The site on bacterial UDP-N-acetylglucosamine 2-epimerase poses a problem of mixed chemistry: greasy side chains from helices and strands lie beside acidic residues and polar backbone groups. A binder has to cover the hydrocarbon without leaving the polar groups short of partners. Here the binder is a nanobody, numbered sequentially rather than by an antibody scheme. All structures and changes in binding come from computation, not measurement.

Target sequence: MKSGQTLSEITSKSITQLEQVIQLEKPDMVLVHGDTMTTFAGGLAAFYNQVPIGHVEAGLRSYDKYSPFPEEVNRQLVGVLADLHLHLLKMLHRIC

Starting nanobody: QVQLQESGGGLVQAGGSLRLSCAASGSMLFAWAQGWYRQAPGKQRELVAAIFWSMIIAYANSVKGRFTISRDNAANTVYLQMNSLKPEDTAVYYCNVYFMAFVAMVWMYWGQGTQVTVSS

Backbone model:
Amino acid sequence: MKSGQTLSEITSKSITQLEQVIQLEKPDMVLVHGDTMTTFAGGLAAFYNQVPIGHVEAGLRSYDKYSPFPEEVNRQLVGVLADLHLHLLKMLHRIC
Amino acid sequence: QVQLQESGGGLVQAGGSLRLSCAASGSMLFAWAQGWYRQAPGKQRELVAAIFWSMIIAYANSVKGRFTISRDNAANTVYLQMNSLKPEDTAVYYCNVYFMAFVAMVWMYWGQGTQVTVSS
């Protein structure tokens, strides 16, 4: 990511770029890892295209939406979007 | 895009064997892993076996020693040899393929499924 980008700029670019991949590849499921802006963007792009979403490694809850920022809110948002929590896929991710 | 077609399912008596095949059509560029999953009525889909392009193989504990996963790269086909079948192995078996390129996003495709029924 470029230095100096706003969270809004990162998010909007990620959503459109990841949507293009989803529309070209037409997957049966998208898997997203973690609690970054790219994680949320991938989940949202998959949701907009009605592609099922698996979420790996959701992170710990802090119960404070500003701490860690913006990861706590990203965790909540991706959690709403995700259809499956896949233990084996977490292991597959680590092998890579 | 990739399409997967399973074959080789059927009815078999306990103690018997079946060999499932999963033929892939389309580009396998950036393919990362292939797996076999199964789903019995009213249950969640569960992993049976996986084979990675890194040559790592994984099995569910319930099938270790009885099932063997292998891949024929020339035929773009992955196999599941199922021996010593038990009634609890009865399920629809699905293959899948995982792709991963330069980003943290992984994507996958499922086959249509093939029924395996093991009678006592």
């Amino acid at each position: 990511m470029k230095s100096g980008q706003t969270l809004s700029e990162i998010t909007s670019k990620s959503i459109t770029q990841l949507e293009q991949v989803i529309q070209l590849e037409k997957p049966d499921m998208v898997l997203v890892h973690g609690d970054t802006m790219t994680t949320f963007a991938g989940g949202l792009a998959a949701f907009y295209n009605q592609v099922p979403i698996g979420h790996v490694e959701a992170g710990l809850r802090s119960y404070d939406k500003y701490s860690p920022f913006p990861e706590e809110v990203n965790r909540q948002l991706v959690g709403v979007l995700a259809d499956l929590h896949l233990h084996l896929l977490k292991m597959l991710h680590r092998i890579c | 895009q990739v399409q997967l077609q399973e074959s080789g399912g059927g009815l078999v008596q306990a103690g018997g064997s079946l060999r499932l095949s999963c033929a892939a059509s389309g580009s396998m560029l950036f393919a990362w892993a292939q797996g076999w999953y199964r789903q019995a009525p009213g249950k969640q889909r569960e992993l049976v076996a996986a084979i990675f392009w890194s040559m790592i193989i994984a099995y569910a504990n319930s099938v270790k020693g009885r099932f063997t996963i292998s891949r024929d790269n020339a035929a773009n086909t992955v196999y599941l040899q199922m021996n010593s079948l038990k009634p609890e192995d009865t399920a629809v078996y699905y293959c899948n393929v995982y792709f991963m390129a330069f980003v943290a996003m992984v994507w996958m495709y499922w086959g249509q499924g093939t029924q395996v029924t093991v009678s006592s």

In the starting model, the nanobody's CDR3 runs along the target strand at Asp28 to Leu31, pairing backbone with backbone, while CDR1 and CDR2 meet the target around Leu92 to Cys96. Each variant is built on, and compared with, the best design so far, called the template.

The binder is first modified through Y98K, and its predicted affinity holds steady. In CDR3, Tyr98 lies against the target's Leu31 and Leu92, whereas lysine finds no lasting partner. Binder Trp32 and Val106 also lose side-chain contacts, while Met105 gains one with target Ile22, which may partly compensate. The template is unchanged.

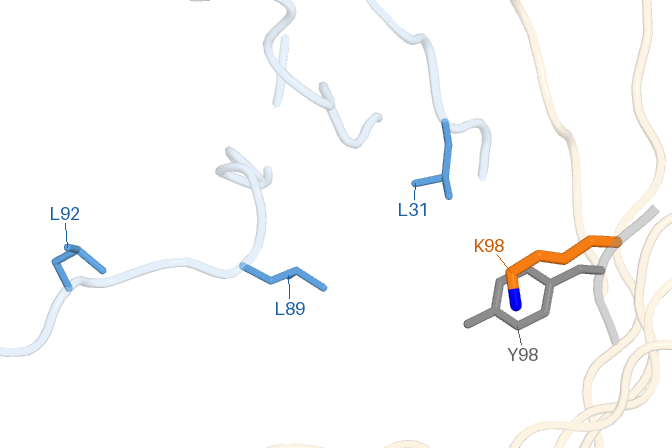
Y98K near target Leu31 and Leu92, with the old side chain gray, the new one orange and target residues blue. The close-ups each come from a single predicted structure, whose polar contacts are dashed; the discussion ignores those that don't recur across predictions.

The W32H variant is predicted to bind about as well as the template. Trp32, in CDR1, rests on the target's Leu92 and Cys96. The smaller, more polar histidine variant cannot be placed reliably, so contacts do not explain the tie, and the swap is not kept.

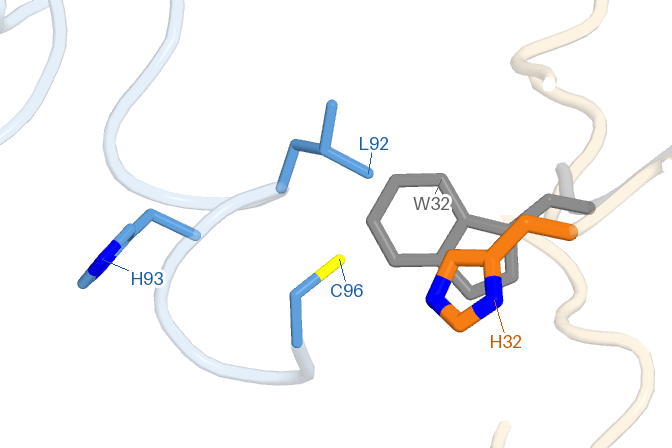
W32H beside target Leu92, His93 and Cys96.

When Y98D+Y109P goes into the binder, predicted affinity falls. Besides removing Tyr98, this takes away Tyr109 of CDR3, which hydrogen-bonds to the backbone of target Glu25 and lies against Glu25 and Pro27. The variant's position is uncertain. A carboxylate beside leucines, or a proline restricting the backbone next to the paired strand, could each be responsible.

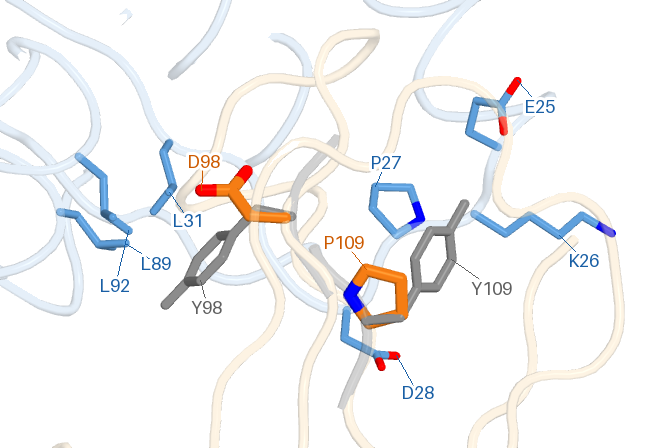
Y98D+Y109P laid onto the template's pose, with target Glu25, Pro27, Leu31 and Leu92.

I56R+W107F makes predicted binding much stronger. In CDR3, Trp107 reaches the target's Glu25 and Pro27; phenylalanine keeps both and adds Val21, Ile22 and Val30, apparently fitting deeper into this hydrophobic patch. Binder Phe102 takes over the Val21 contact from Met105, which now reaches target Gly42. In CDR2, Ile56 only grazes target Ile95, and arginine only grazes Arg94 and Ile95. The contacts point toward Phe107, but neither swap is tested alone. Both enter the template.

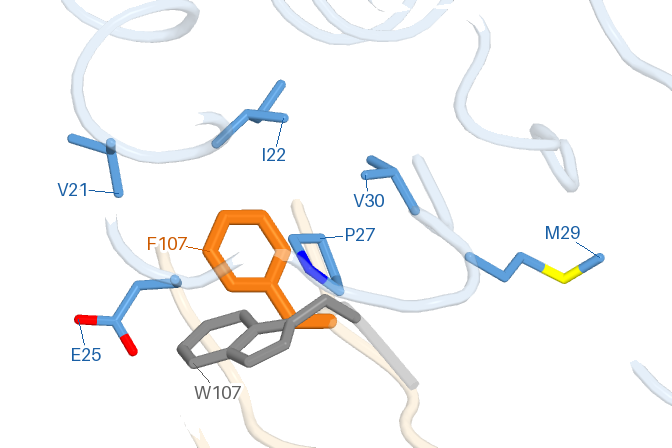
W107F among target Val21, Ile22, Glu25, Pro27 and Val30.

Relative to the template, A58F+M108N makes the computed interaction far weaker. Ala58, in CDR2, has no consistent contact with the target. Met108, in CDR3, forms backbone hydrogen bonds with target Asp28 and Met29 and lays its side chain on Met29. A short, polar asparagine may cover that methionine poorly, but the variant has no dependable model and the two effects cannot be separated.

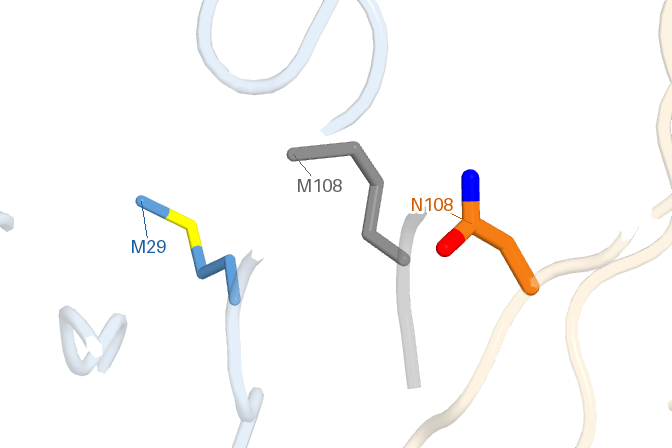
M108N next to target Met29.

With F107Y+Y109R, the binder's predicted affinity drops sharply. One swap adds a hydroxyl to the ring lying among the target's Val21, Ile22 and Val30. The other replaces the ring against Glu25, Lys26 and Pro27 with a flexible cation. Burying the hydroxyl or losing the flat surface could be costly, though no trustworthy arrangement emerges to tell which.

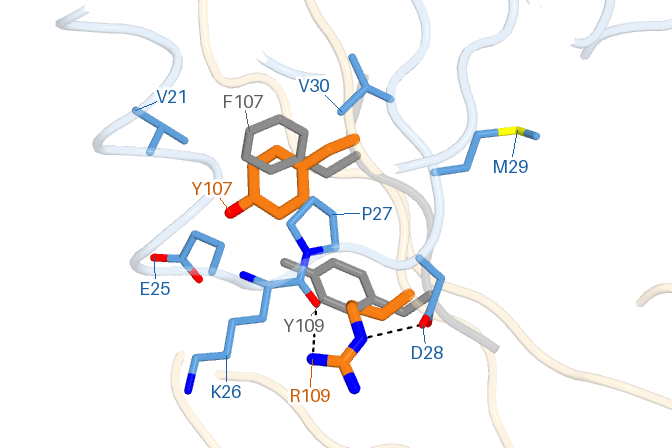
F107Y+Y109R with target Val21, Glu25, Lys26, Pro27 and Val30.

The Y98I+M105I variant is predicted to bind the target less tightly. Ile98 gives up the tyrosine's contact with target Leu31 and merely brushes Leu92, while binder Met108 picks up Leu31. At CDR3 position 105, methionine spans the target's Leu18, Ile22, Val30 and Gly42, whereas isoleucine turns to Val32 and Thr38. This variant alone cannot apportion the loss.

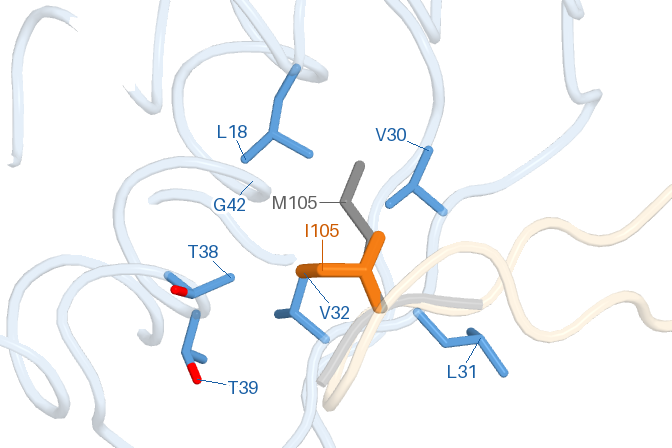
M105I among target Leu18, Val30, Val32, Thr38 and Gly42.

Putting V106S into CDR3 lowers the expected affinity. Like valine, serine pairs its backbone with target Leu31 and touches that residue, and it adds a hydrogen bond to His33. Binder Met105, meanwhile, loses target Gly42. The new bond may not repay the loss of valine's hydrophobic bulk and its preference for strand geometry.

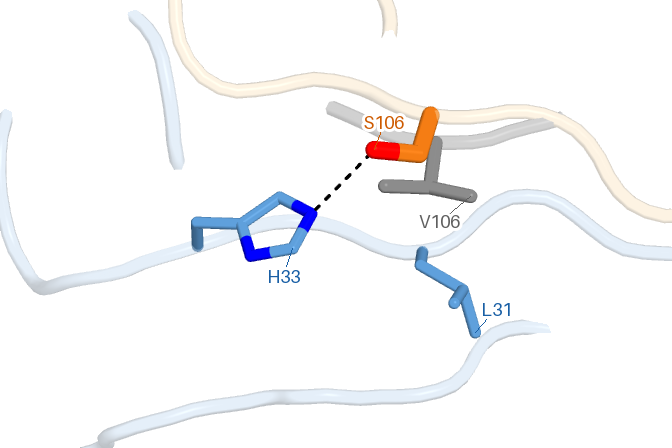
V106S beside target Leu31 and His33.

Y98G makes modelled binding weaker. Glycine leaves no side chain to meet target Leu31, which binder Met108 now touches. Framework Gln44 and Leu47 gain contacts with target Leu84 and Leu88, but binder Gln1 loses a hydrogen bond to Glu25 and Tyr109 stops leaning on that residue. Removing the ring seems to disturb the fit well beyond its own position.

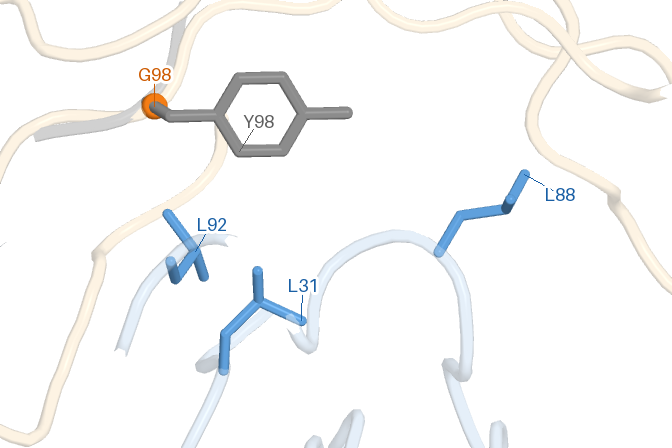
Y98G near target Leu31, Leu88 and Leu92.

Against the template, R56Y+Y109D makes the predicted interaction much weaker. Binder Arg56 is peripheral, whereas Tyr109 both hydrogen-bonds to and covers the target's loop region at Glu25 to Pro27. Aspartate would put negative charge near Glu25 and Asp28, a plausible penalty, although the variant's placement is unreliable and the second swap may contribute.

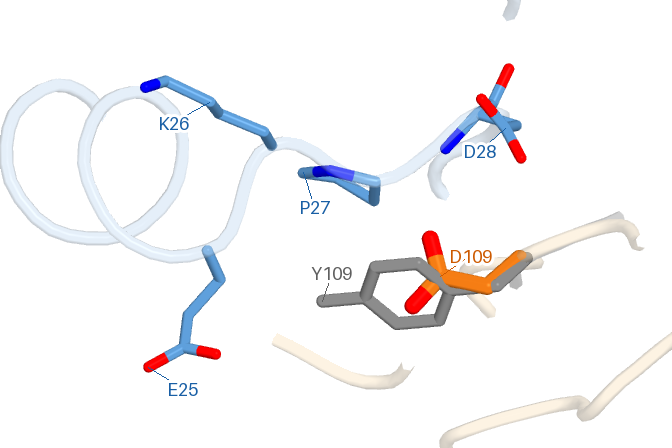
Y109D laid onto the template's pose, with target Glu25, Lys26, Pro27 and Asp28.

The binder is next altered through Y98V+M105V, and its computed affinity falls. Val98 has no persistent target contact, and Val105 retains only Leu18 of the methionine's partners. Binder Met108 gains target Leu31, while Leu47 leaves Met91. Both valines may be too short to reach the surfaces their predecessors cover.

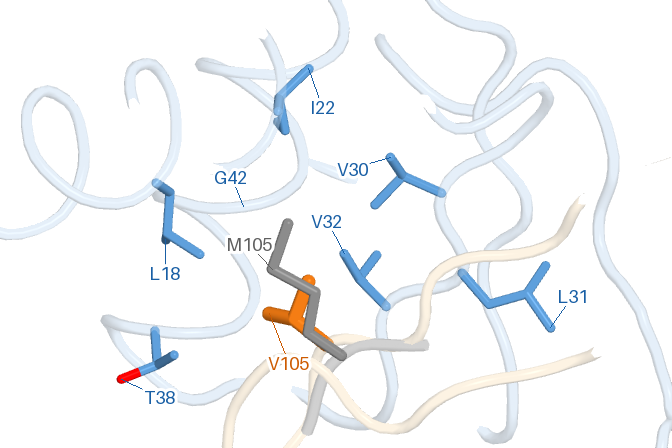
M105V among target Leu18, Ile22, Val30 and Gly42.

The Y98V variant is also expected to bind more weakly than the template. Again valine misses target Leu31 and binder Met108 takes up that contact, so this swap suffices for a loss without M105V. Reach may matter at position 98, since the long lysine is tolerated, but that result comes from the starting design and involves no lasting contact.

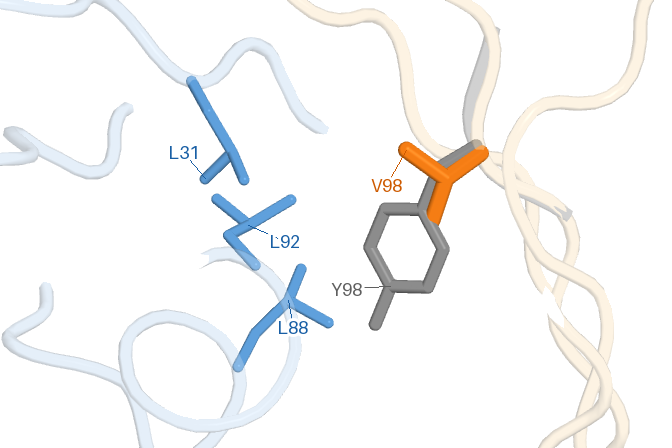
Y98V near target Leu31, Leu88 and Leu92.

When M105I goes in alone, predicted affinity rises. Isoleucine again trades the target's Leu18, Ile22, Val30 and Gly42 for Val32 and Thr38, and binder Leu47 loses Met91. The contacts do not explain the gain, although a β-branched side chain may steady the strand-like stretch of CDR3. The result implicates Y98I in the earlier loss with Y98I+M105I. Ile105 joins the template.

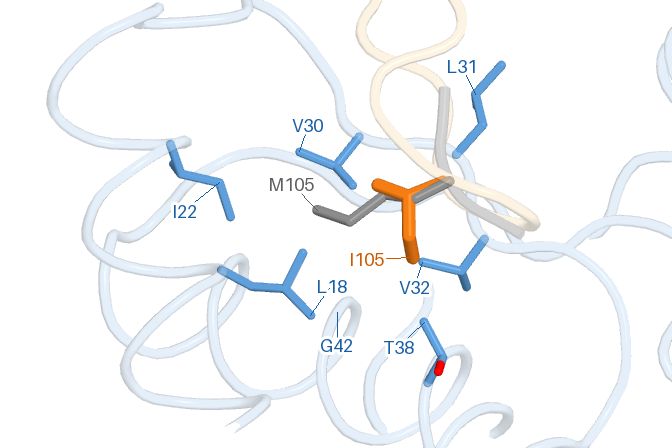
M105I with target Leu18, Ile22, Val30, Val32 and Thr38.

M108S makes predicted binding far weaker. Serine preserves the backbone hydrogen bonds to target Asp28 and Met29, but the side-chain contact with Met29 disappears. Because this is a lone swap, it suggests that strand pairing needs the support of hydrophobic cover here.

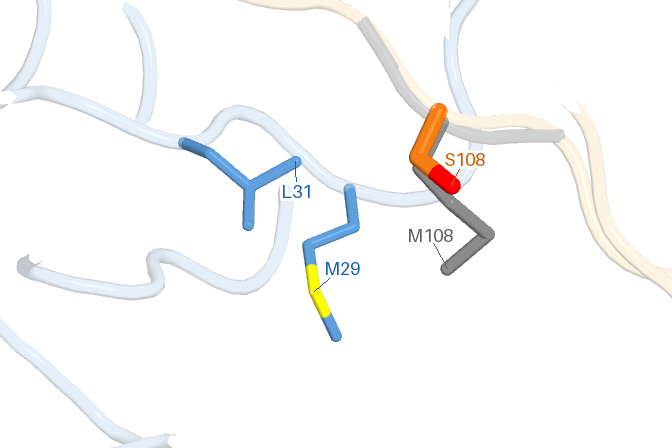
M108S beside target Met29 and Leu31.

Relative to the template, A104E leaves the modelled interaction neither stronger nor weaker. This CDR3 position keeps its backbone pairing with target His33, and glutamate adds a hydrogen bond to Thr36 and contacts with Thr36 and Thr38. However, the nanobody shifts and its Phe102 loses target Val21. That loss and the cost of stripping water from a carboxylate may cancel the gains. Ala104 stays.

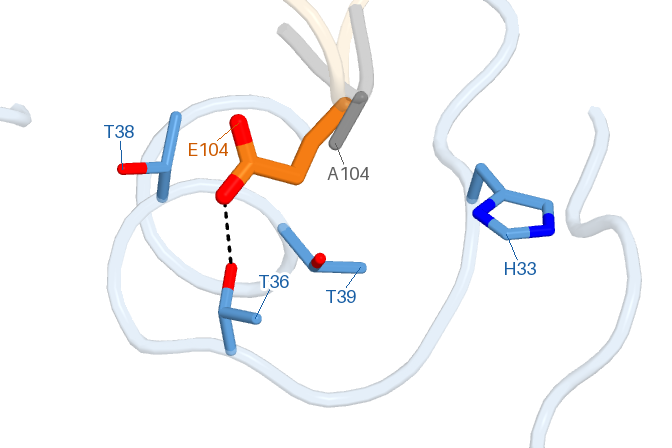
A104E near target His33, Thr36 and Thr38.

Through M108G the binder's expected affinity falls steeply. As with serine, the backbone bonds survive while the side-chain contact with target Met29 is lost, and a new contact between framework Tyr37 and target Leu88 does not make up for it. This strengthens the inference that methionine's long, nonpolar side chain matters.

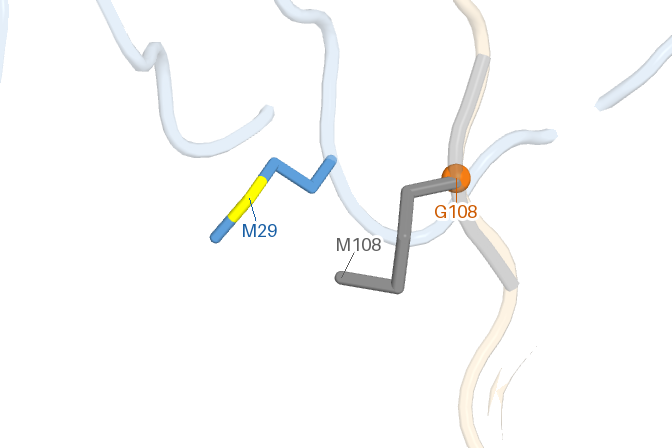
M108G next to target Met29.

The F52Y variant is predicted to bind the target more tightly. In CDR2, Phe52 rests on target Ile95, whereas tyrosine moves to Leu92 as the nanobody resettles. Binder Trp32 gains Leu88 and Met91, and Tyr37 forms a hydrogen bond to the backbone of Leu92. The added hydroxyl shows no hydrogen bond to the target, so the benefit likely comes from the new seating against this helix. Tyr52 enters the template.

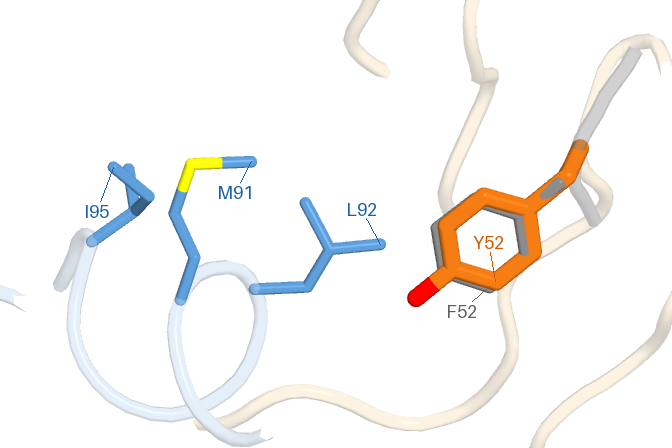
F52Y beside target Met91, Leu92 and Ile95.

With A50V+F102Y in the binder, predicted affinity falls. In CDR2, Ala50 skims target Leu92, while valine meets Met91. In CDR3, Phe102 touches target Leu18 and Val21, while tyrosine exchanges Val21 for Thr38. The nanobody shifts again: Trp32 trades Leu88 and Met91 for Leu92, and Tyr37 loses its hydrogen bond, although Tyr37 and Tyr52 gain Leu88 and Ile95, respectively. Undoing the previous seating may explain the loss, and either swap could cause it.

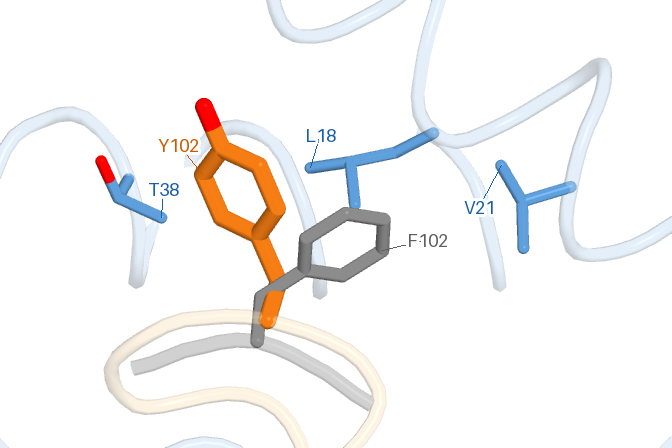
F102Y among target Leu18, Val21 and Thr38.

The best design overall carries F52Y+I56R+M105I+W107F. It is predicted to bind far better than the starting nanobody, and its interface is modelled with confidence.

Final nanobody: QVQLQESGGGLVQAGGSLRLSCAASGSMLFAWAQGWYRQAPGKQRELVAAIYWSMRIAYANSVKGRFTISRDNAANTVYLQMNSLKPEDTAVYYCNVYFMAFVAIVFMYWGQGTQVTVSS

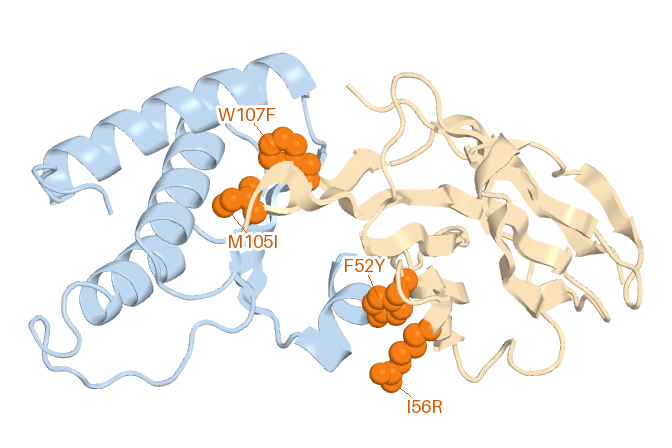
The final complex, with the target pale blue, the binder pale orange and side chains that differ from the start as orange spheres.

For this target, the predictions favor a CDR3 whose backbone pairs with the target strand through positions 104, 106 and 108, backed by nonpolar side chains. Position 108 is best served by methionine against target Met29, 106 by valine against Leu31, and 105 by isoleucine against Val32 and Thr38. Aromatic rings flank this strand: Tyr98 by the target's Leu31 and Leu92, Phe102 by Leu18 and Val21, Phe107 in the Val21, Ile22 and Val30 patch, and Tyr109 at Glu25 and Pro27. The evidence for the last three comes only from paired swaps. Against the helix bearing Leu92, tyrosine is preferred to phenylalanine at binder position 52.

The predictions disfavor shortening the side chain at 98 or 108 and putting serine at 106. More tentatively, they disfavor adding hydroxyls to the rings at 102 and 107, or placing a charge or proline at 109. Extra side-chain hydrogen bonds from 104 or 106 bring no computed gain, so hydrophobic cover around the paired strand appears to be the better investment.